Redesigning a minibinder for an archaeal MoaD/ThiS family protein

The target is a MoaD/ThiS family protein from Archaea.

Target sequence: MHIEVLCFGPLAEALGWRNRQVILPDAARIIDLVSQLGIEVWNTAGLAFAINGEMATSDSILTEGMEVALLPPLSGG

Starting binder sequence: SAAARRRRERRAFARELRPIFLERREELARATPRDLDRFEAELLGRARSGVQARFAEFLVAILRVEGGPDGVNEALRQIDKRIAA

Backbone model:
Amino acid sequence: MHIEVLCFGPLAEALGWRNRQVILPDAARIIDLVSQLGIEVWNTAGLAFAINGEMATSDSILTEGMEVALLPPLSGG
Amino acid sequence: SAAARRRRERRAFARELRPIFLERREELARATPRDLDRFEAELLGRARSGVQARFAEFLVAILRVEGGPDGVNEALRQIDKRIAA
Repeated sequence: MHIEVLCFGPLAEALGWRNRQVILPDAARIIDLVSQLGIEVWNTAGLAFAINGEMATSDSILTEGMEVALLPPLSGG
Repeated sequence: SAAARRRRERRAFARELRPIFLERREELARATPRDLDRFEAELLGRARSGVQARFAEFLVAILRVEGGPDGVNEALRQIDKRIAA
């Protein structure tokens, strides 16, 4: 399935892109996206997520055409 | 459908929030973390559903991560995307 991924702040700088389409297996969760992007260290640091403009959790199931925003933590956040 | 209802609720709220973000764009571009906490509470006080509340939280999360004018511009892009949806 195709997922649009949006990155913000220092995560976008680290990855070198701000938006990208990503292909994931059917029934994948946000945590599977994190693994495929290789950003587990960001997730341990407190990465937040949104699906289609609604804040969500890493165990959320993804479906075709969803937009996933990756929001890194700020210090003191 | 539930998906269609969620889209309508986000769109309605996006239409309500757009003039607020525009009017306060310079204030929000200079906002401290405490200012953003206060602003988030204001937006949540306007939300009439969980969908609207989570959309408000998403917009303020963008402002926290993308400080300055770029953060406000990105929040407005996300608002406009939902109005157009």

All structures and binding outcomes described here come from computational prediction, and none has been measured.

The first candidate changes the binder by R6->N/F58->W/R82->N, and the predicted effect is strongly negative. In the starting design, F58 on the binder's third helix rests against the target's A50, G53, M55, A69 and L71, a largely hydrophobic patch. R6 and R82 form salt bridges with the target's E54 and E67, respectively. The candidate cannot be placed on the target with confidence. Tryptophan may be too bulky and asparagine cannot replace the charges, but these causes cannot be separated. The starting design remains the reference, the best so far.

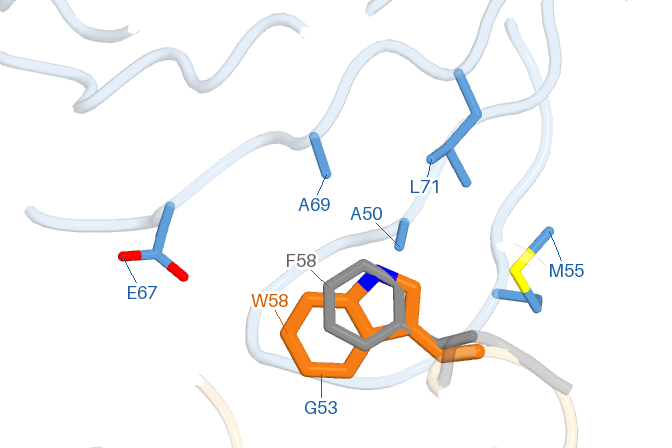
F58->W near the target's A50, G53, M55, A69 and L71, with the old side chain gray, the new one orange and target residues blue. Throughout, dashed lines are the polar contacts of just the one model drawn; the text counts only contacts that most of the models share.

Next comes V51->S, on the third helix, with a positive predicted effect. Valine merely leans against the target's E54, whereas serine makes a hydrogen bond to it. A small hydroxyl is probably a better neighbor for a carboxylate than a greasy branch is. This candidate becomes the reference.

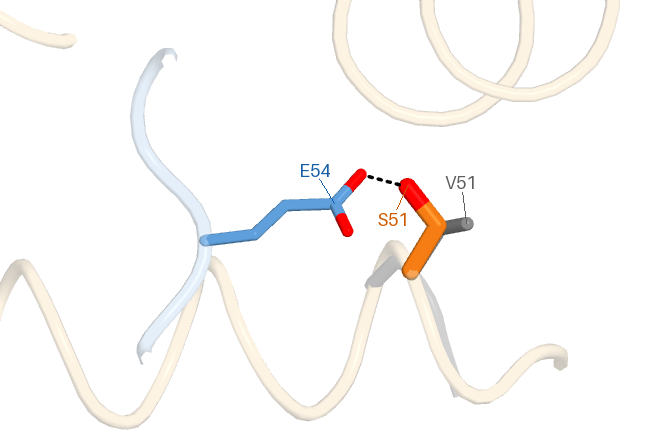
V51->S beside the target's E54.

For R6->L/A61->D/E66->I, the predicted effect is strongly negative. The binder's E66 normally lies against the target's F8, hydrogen bonds to the backbone of G9 and pairs with R18. Isoleucine can make neither polar interaction and only grazes F8. Aspartate at 61 brings a charge to the target's hydrophobic M55 and L71, while position 6 loses an already faint contact. The binder shifts, and its R10 and I62 lose contacts too. The reference stands.

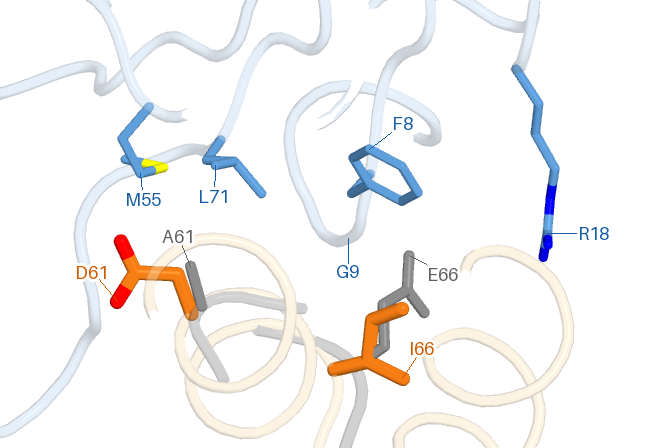
E66->I and A61->D with the target's F8, G9, R18, M55 and L71.

S51->T/F58->L/E74->K also has a strongly negative predicted effect. These changes enlarge the serine beside the target's E54, shrink the ring on the hydrophobic patch and reverse a charge next to the target's F8. No reliable binding arrangement emerges. Leucine may cover too little of the patch, though the other changes could contribute. None is kept.

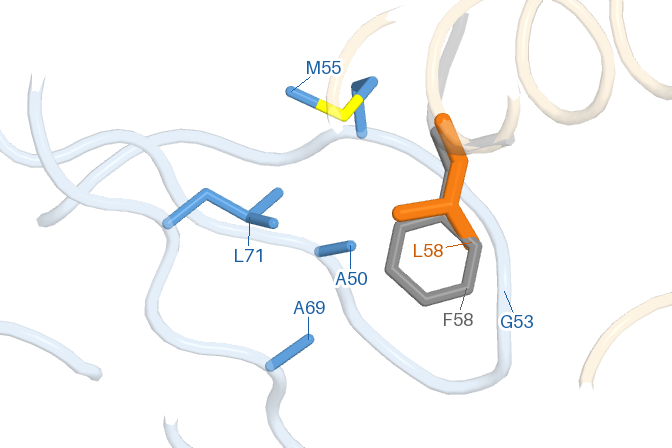
F58->L at the target's A50, G53, M55, A69 and L71.

With R54->H alone, the predicted effect is negative. The binder's arginine lies along the target's E54 and M55, and its backbone hydrogen bonds to that of M55. Histidine keeps the backbone bond and the E54 contact but stops packing against M55. Its shorter reach and weaker positive character may both suit this site less well, so arginine stays.

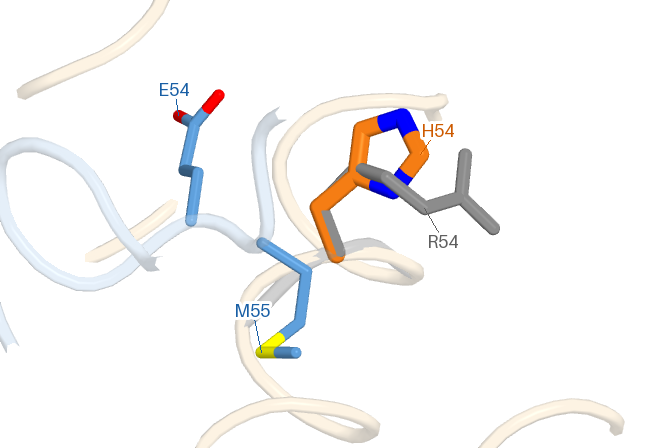
R54->H beside the target's E54 and M55.

The predicted effect of E57->W/Q78->R/R82->Y is negative. Yet the new contacts look appealing: W57 settles against the target's M55, and R78 touches L6 and forms a salt bridge with E67. Tyrosine at 82 gives up arginine's bridge to E67 and its bond to the N52 backbone, bonding instead to E67 and the G53 backbone. The original arginine interactions may be worth more than these gains, but the contacts do not settle it. The reference is unchanged.

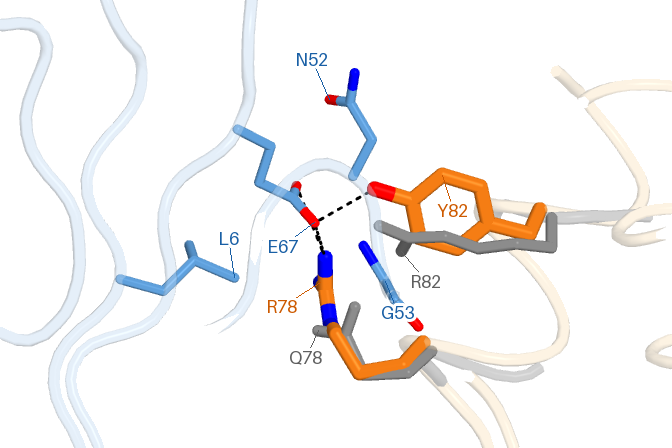
R82->Y and Q78->R with the target's L6, N52, G53 and E67.

For V65->I, the predicted effect is about neutral. Valine, on the third helix, touches the target's F8 and P72. The larger isoleucine also reaches L71, but the binder's A61 loses its own contact there. One hydrophobic contact seems to replace another, and the change is not adopted.

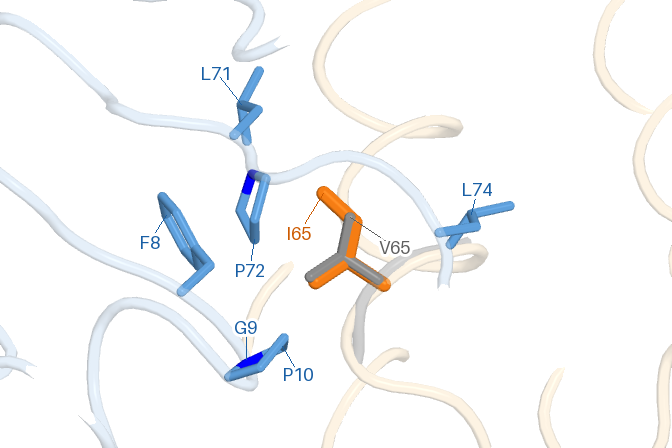
V65->I among the target's F8, L71 and P72.

R6->W/A61->E/E66->M gives a strongly negative predicted effect. Methionine at 66 only brushes the target's F8 and G9, losing the backbone hydrogen bond and the R18 salt bridge. E61 puts a carboxylate against the target's M55 and L71, and W6 finds no lasting partner. Elsewhere, the binder's V65 and R82 gain contacts while R10 and F55 lose some. As before, removing the charge at 66 and adding one at 61 plausibly mismatches both sites. The candidate is dropped.

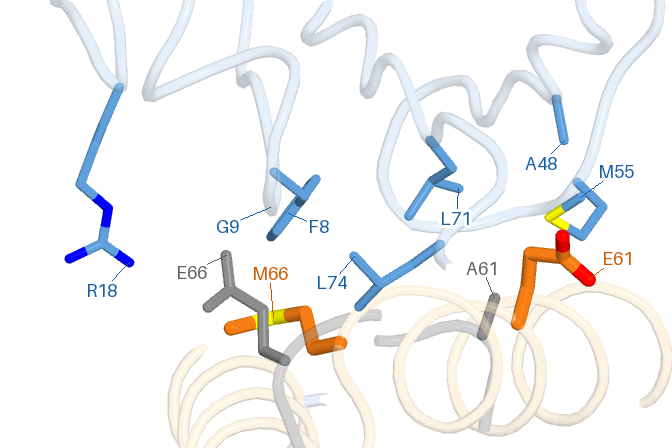
E66->M and A61->E with the target's F8, G9, R18, M55 and L71.

The next candidate is F55->L/E74->R/K81->W, whose predicted effect is strongly negative. Leucine preserves the contact with the target's G53. On the fourth helix, R74 still touches the target's F8 and adds a hydrogen bond to the C7 backbone, but it brings a positive charge close to R18. W81 trades lysine's salt bridge with the target's E67 for packing and a hydrogen bond. Repulsion and a lost charge pair are likely costs, and the reference holds.

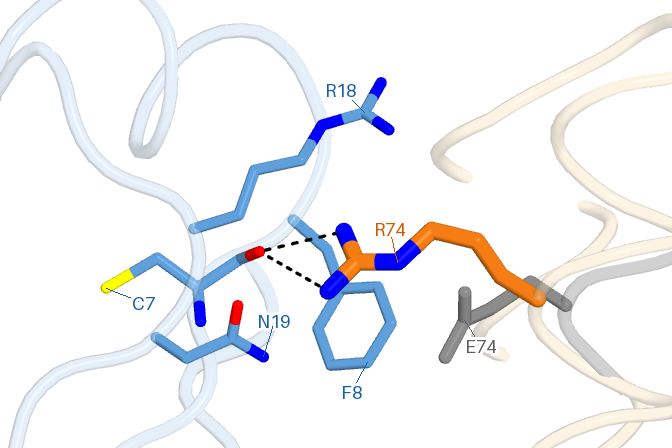
E74->R near the target's C7, F8 and R18.

Tested by itself, R54->M has a negative predicted effect. Methionine still touches the target's E54 but loses both the packing and the backbone bond with M55. Since histidine also falls short, length alone or polarity alone seems insufficient. Arginine, with a long chain and a charged tip, is retained.

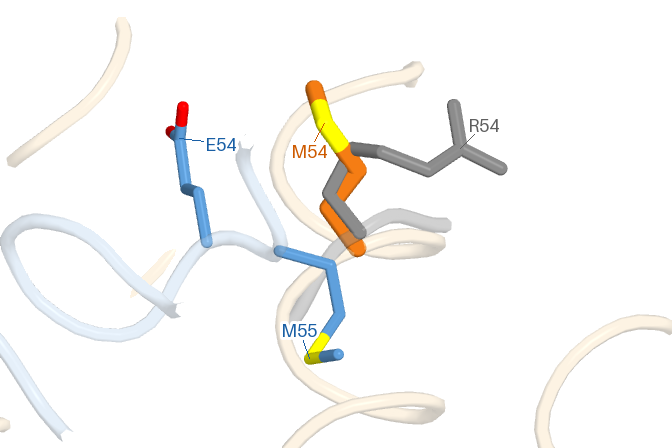
R54->M beside the target's E54 and M55.

With R6->V/R10->K/F58->T, the predicted effect is strongly negative. On the first helix little changes: position 6 still grazes the target's E54, and K10 reproduces arginine's contacts with N52 and E54. Threonine at 58 hydrogen bonds to the target's G53 backbone but no longer reaches M55, A69 or L71, and the binder's R54 loses its backbone bond. Uncovering the hydrophobic patch is the likeliest explanation. These changes are discarded.

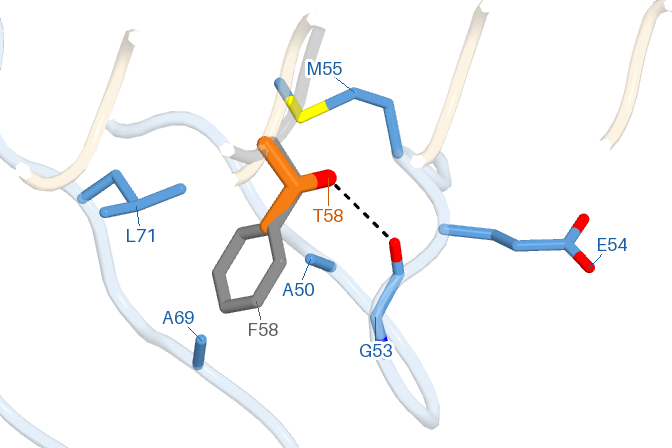
F58->T at the target's A50, G53, M55, A69 and L71.

A53->R/V65->I/N73->D has a positive predicted effect. Isoleucine again takes over the contact with the target's L71 from the binder's A61, while positions 53 and 73 make no consistent target contact before or after. Because V65->I alone is about neutral, the gain seems to involve the other changes, perhaps through the binder's own stability, but the contacts do not explain it. This candidate is the new reference.

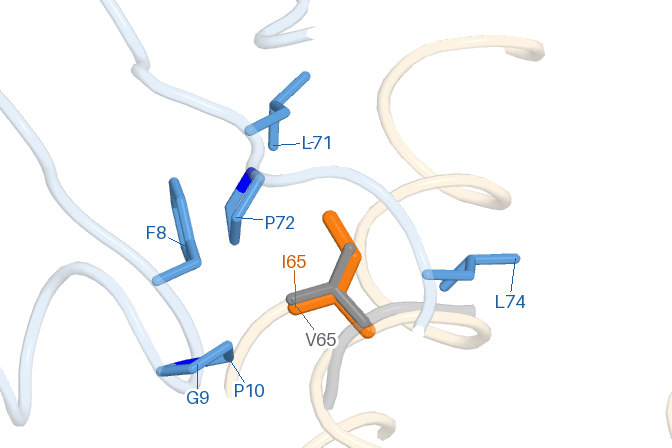
V65->I with the target's F8, L71 and P72.

For R6->I/E57->V/R82->H, the predicted effect is strongly negative. Histidine at 82 still touches the target's N52 but loses the hydrogen bond to its backbone and the salt bridge with E67. V57 makes firmer contact with the target's M55, position 6 remains marginal, and the binder's R54 loses its backbone bond. Histidine probably lacks the reach and charge to link N52 and E67 as arginine does. Nothing carries forward.

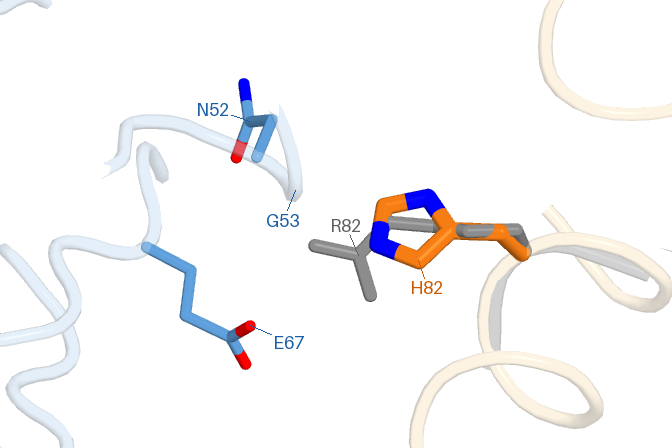
R82->H near the target's N52, G53 and E67.

The predicted effect of R10->Y/S51->R/R54->E is strongly negative. All three positions face the target's E54. R51 gains a salt bridge to it, but Y10 loses one, along with the bond to the target's N52 backbone. Glutamate at binder position 54 replaces another bridge with neighboring negative charges and lets go of M55. The binder's R82 also loses its bridge to E67. Repulsion is a plausible contributor, and the reference stays.

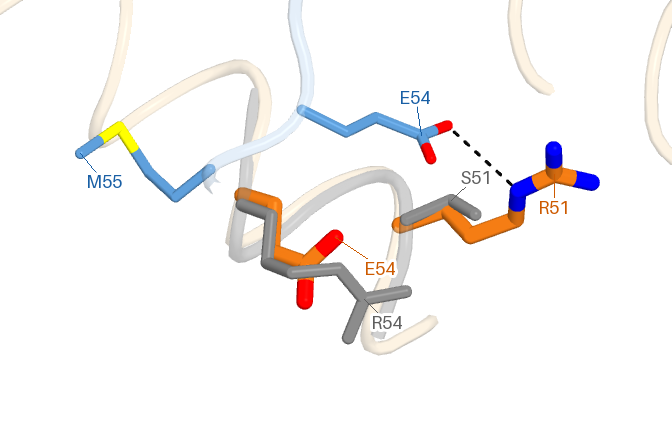
R54->E and S51->R with the target's E54 and M55.

E57->I/R64->F/E66->D yields a strongly negative predicted effect. I57 rests on the target's M55, F64 keeps arginine's contact with L74, and D66 retains glutamate's interactions with F8, G9 and R18. The only visible loss is the backbone bond between the binder's R54 and the target's M55. The shorter aspartate might strain the fit, but the contacts hardly account for so large a drop. The candidate is set aside.

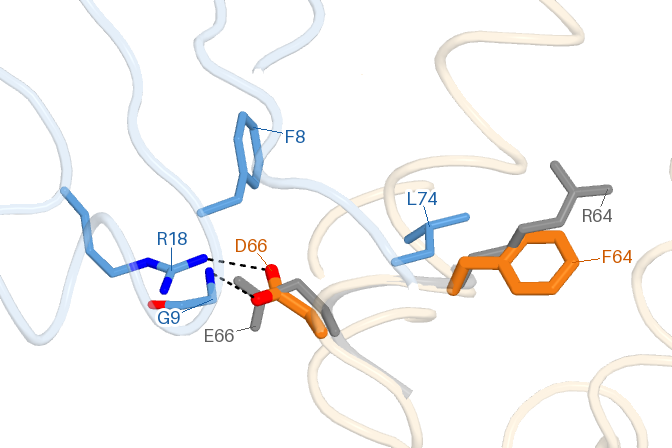
E66->D and R64->F with the target's F8, G9, R18 and L74.

With R10->L/E40->R/I62->V, the predicted effect is positive. Leucine still lies against the target's E54 but gives up the salt bridge and the bond to the N52 backbone. V62 keeps the contact with the target's F8, and position 40, on the second helix, stays clear of the target. The polar contacts at 10 appear dispensable here, though nothing shows which change brings the gain. All three enter the reference.

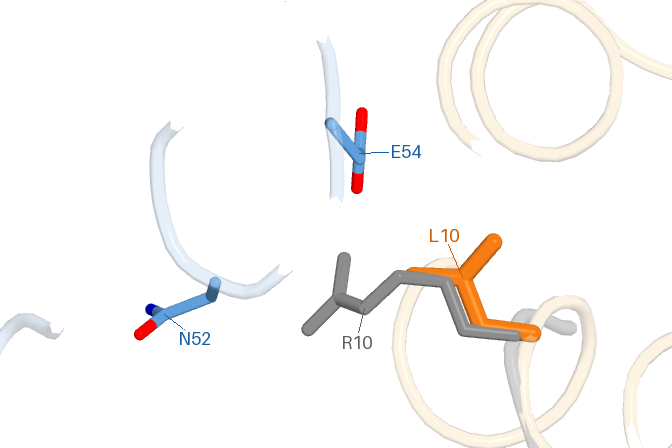
R10->L near the target's N52 and E54.

For F58->M/Q78->L/K81->E, the predicted effect is strongly negative. Methionine replaces the flat ring on the hydrophobic patch, and leucine replaces a glutamine that only skims the target's L6, F8 and E67. E81 puts a negative charge where lysine paired with E67. The model finds no dependable placement, so poorer packing and repulsion are only suspected causes. The reference is kept.

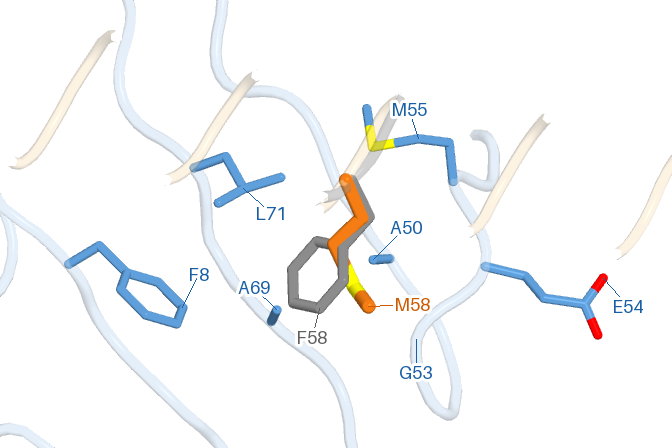
F58->M, laid onto the earlier design's pose, with the target's A50, G53, M55, A69 and L71.

The best design overall carries R10->L/E40->R/V51->S/A53->R/I62->V/V65->I/N73->D. It is predicted to be far better than the start, with a confidently modelled interface.

Final binder sequence: SAAARRRRELRAFARELRPIFLERREELARATPRDLDRFRAELLGRARSGSQRRFAEFLVAVLRIEGGPDGVDEALRQIDKRIAA

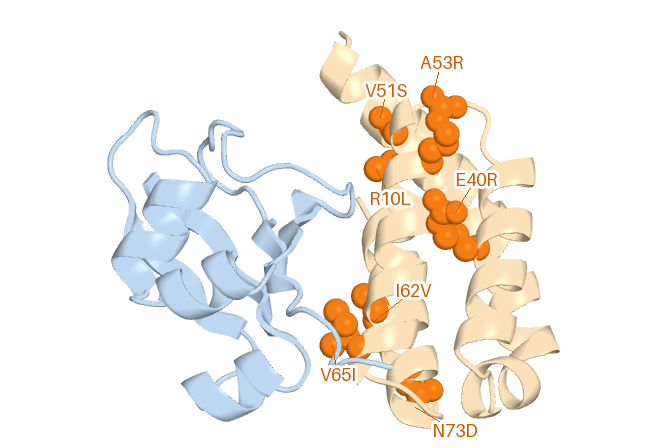
The final complex, with the target pale blue, the binder pale orange and side chains that differ from the start as orange spheres.

For this target, the predictions favor a helix that covers the hydrophobic surface, with matching polar groups around it. Phenylalanine at binder position 58 covers the target's A50, G53, M55, A69 and L71. Every candidate replacing it fares far worse, although always alongside other changes. Beside it, F55 rests on the target's G53, and aliphatic side chains at 62 and 65 meet the target's F8.

Around that core, the clearest preferences are serine at 51 and arginine at 54, both facing the target's E54 and both supported by single changes. Combined changes suggest keeping the binder's E66 for the target's G9 backbone and R18, and its K81 and R82 for the target's E67. The predictions argue against acids at 54, 61 or 81, a positive charge at 74, and trading these charge pairs for extra packing.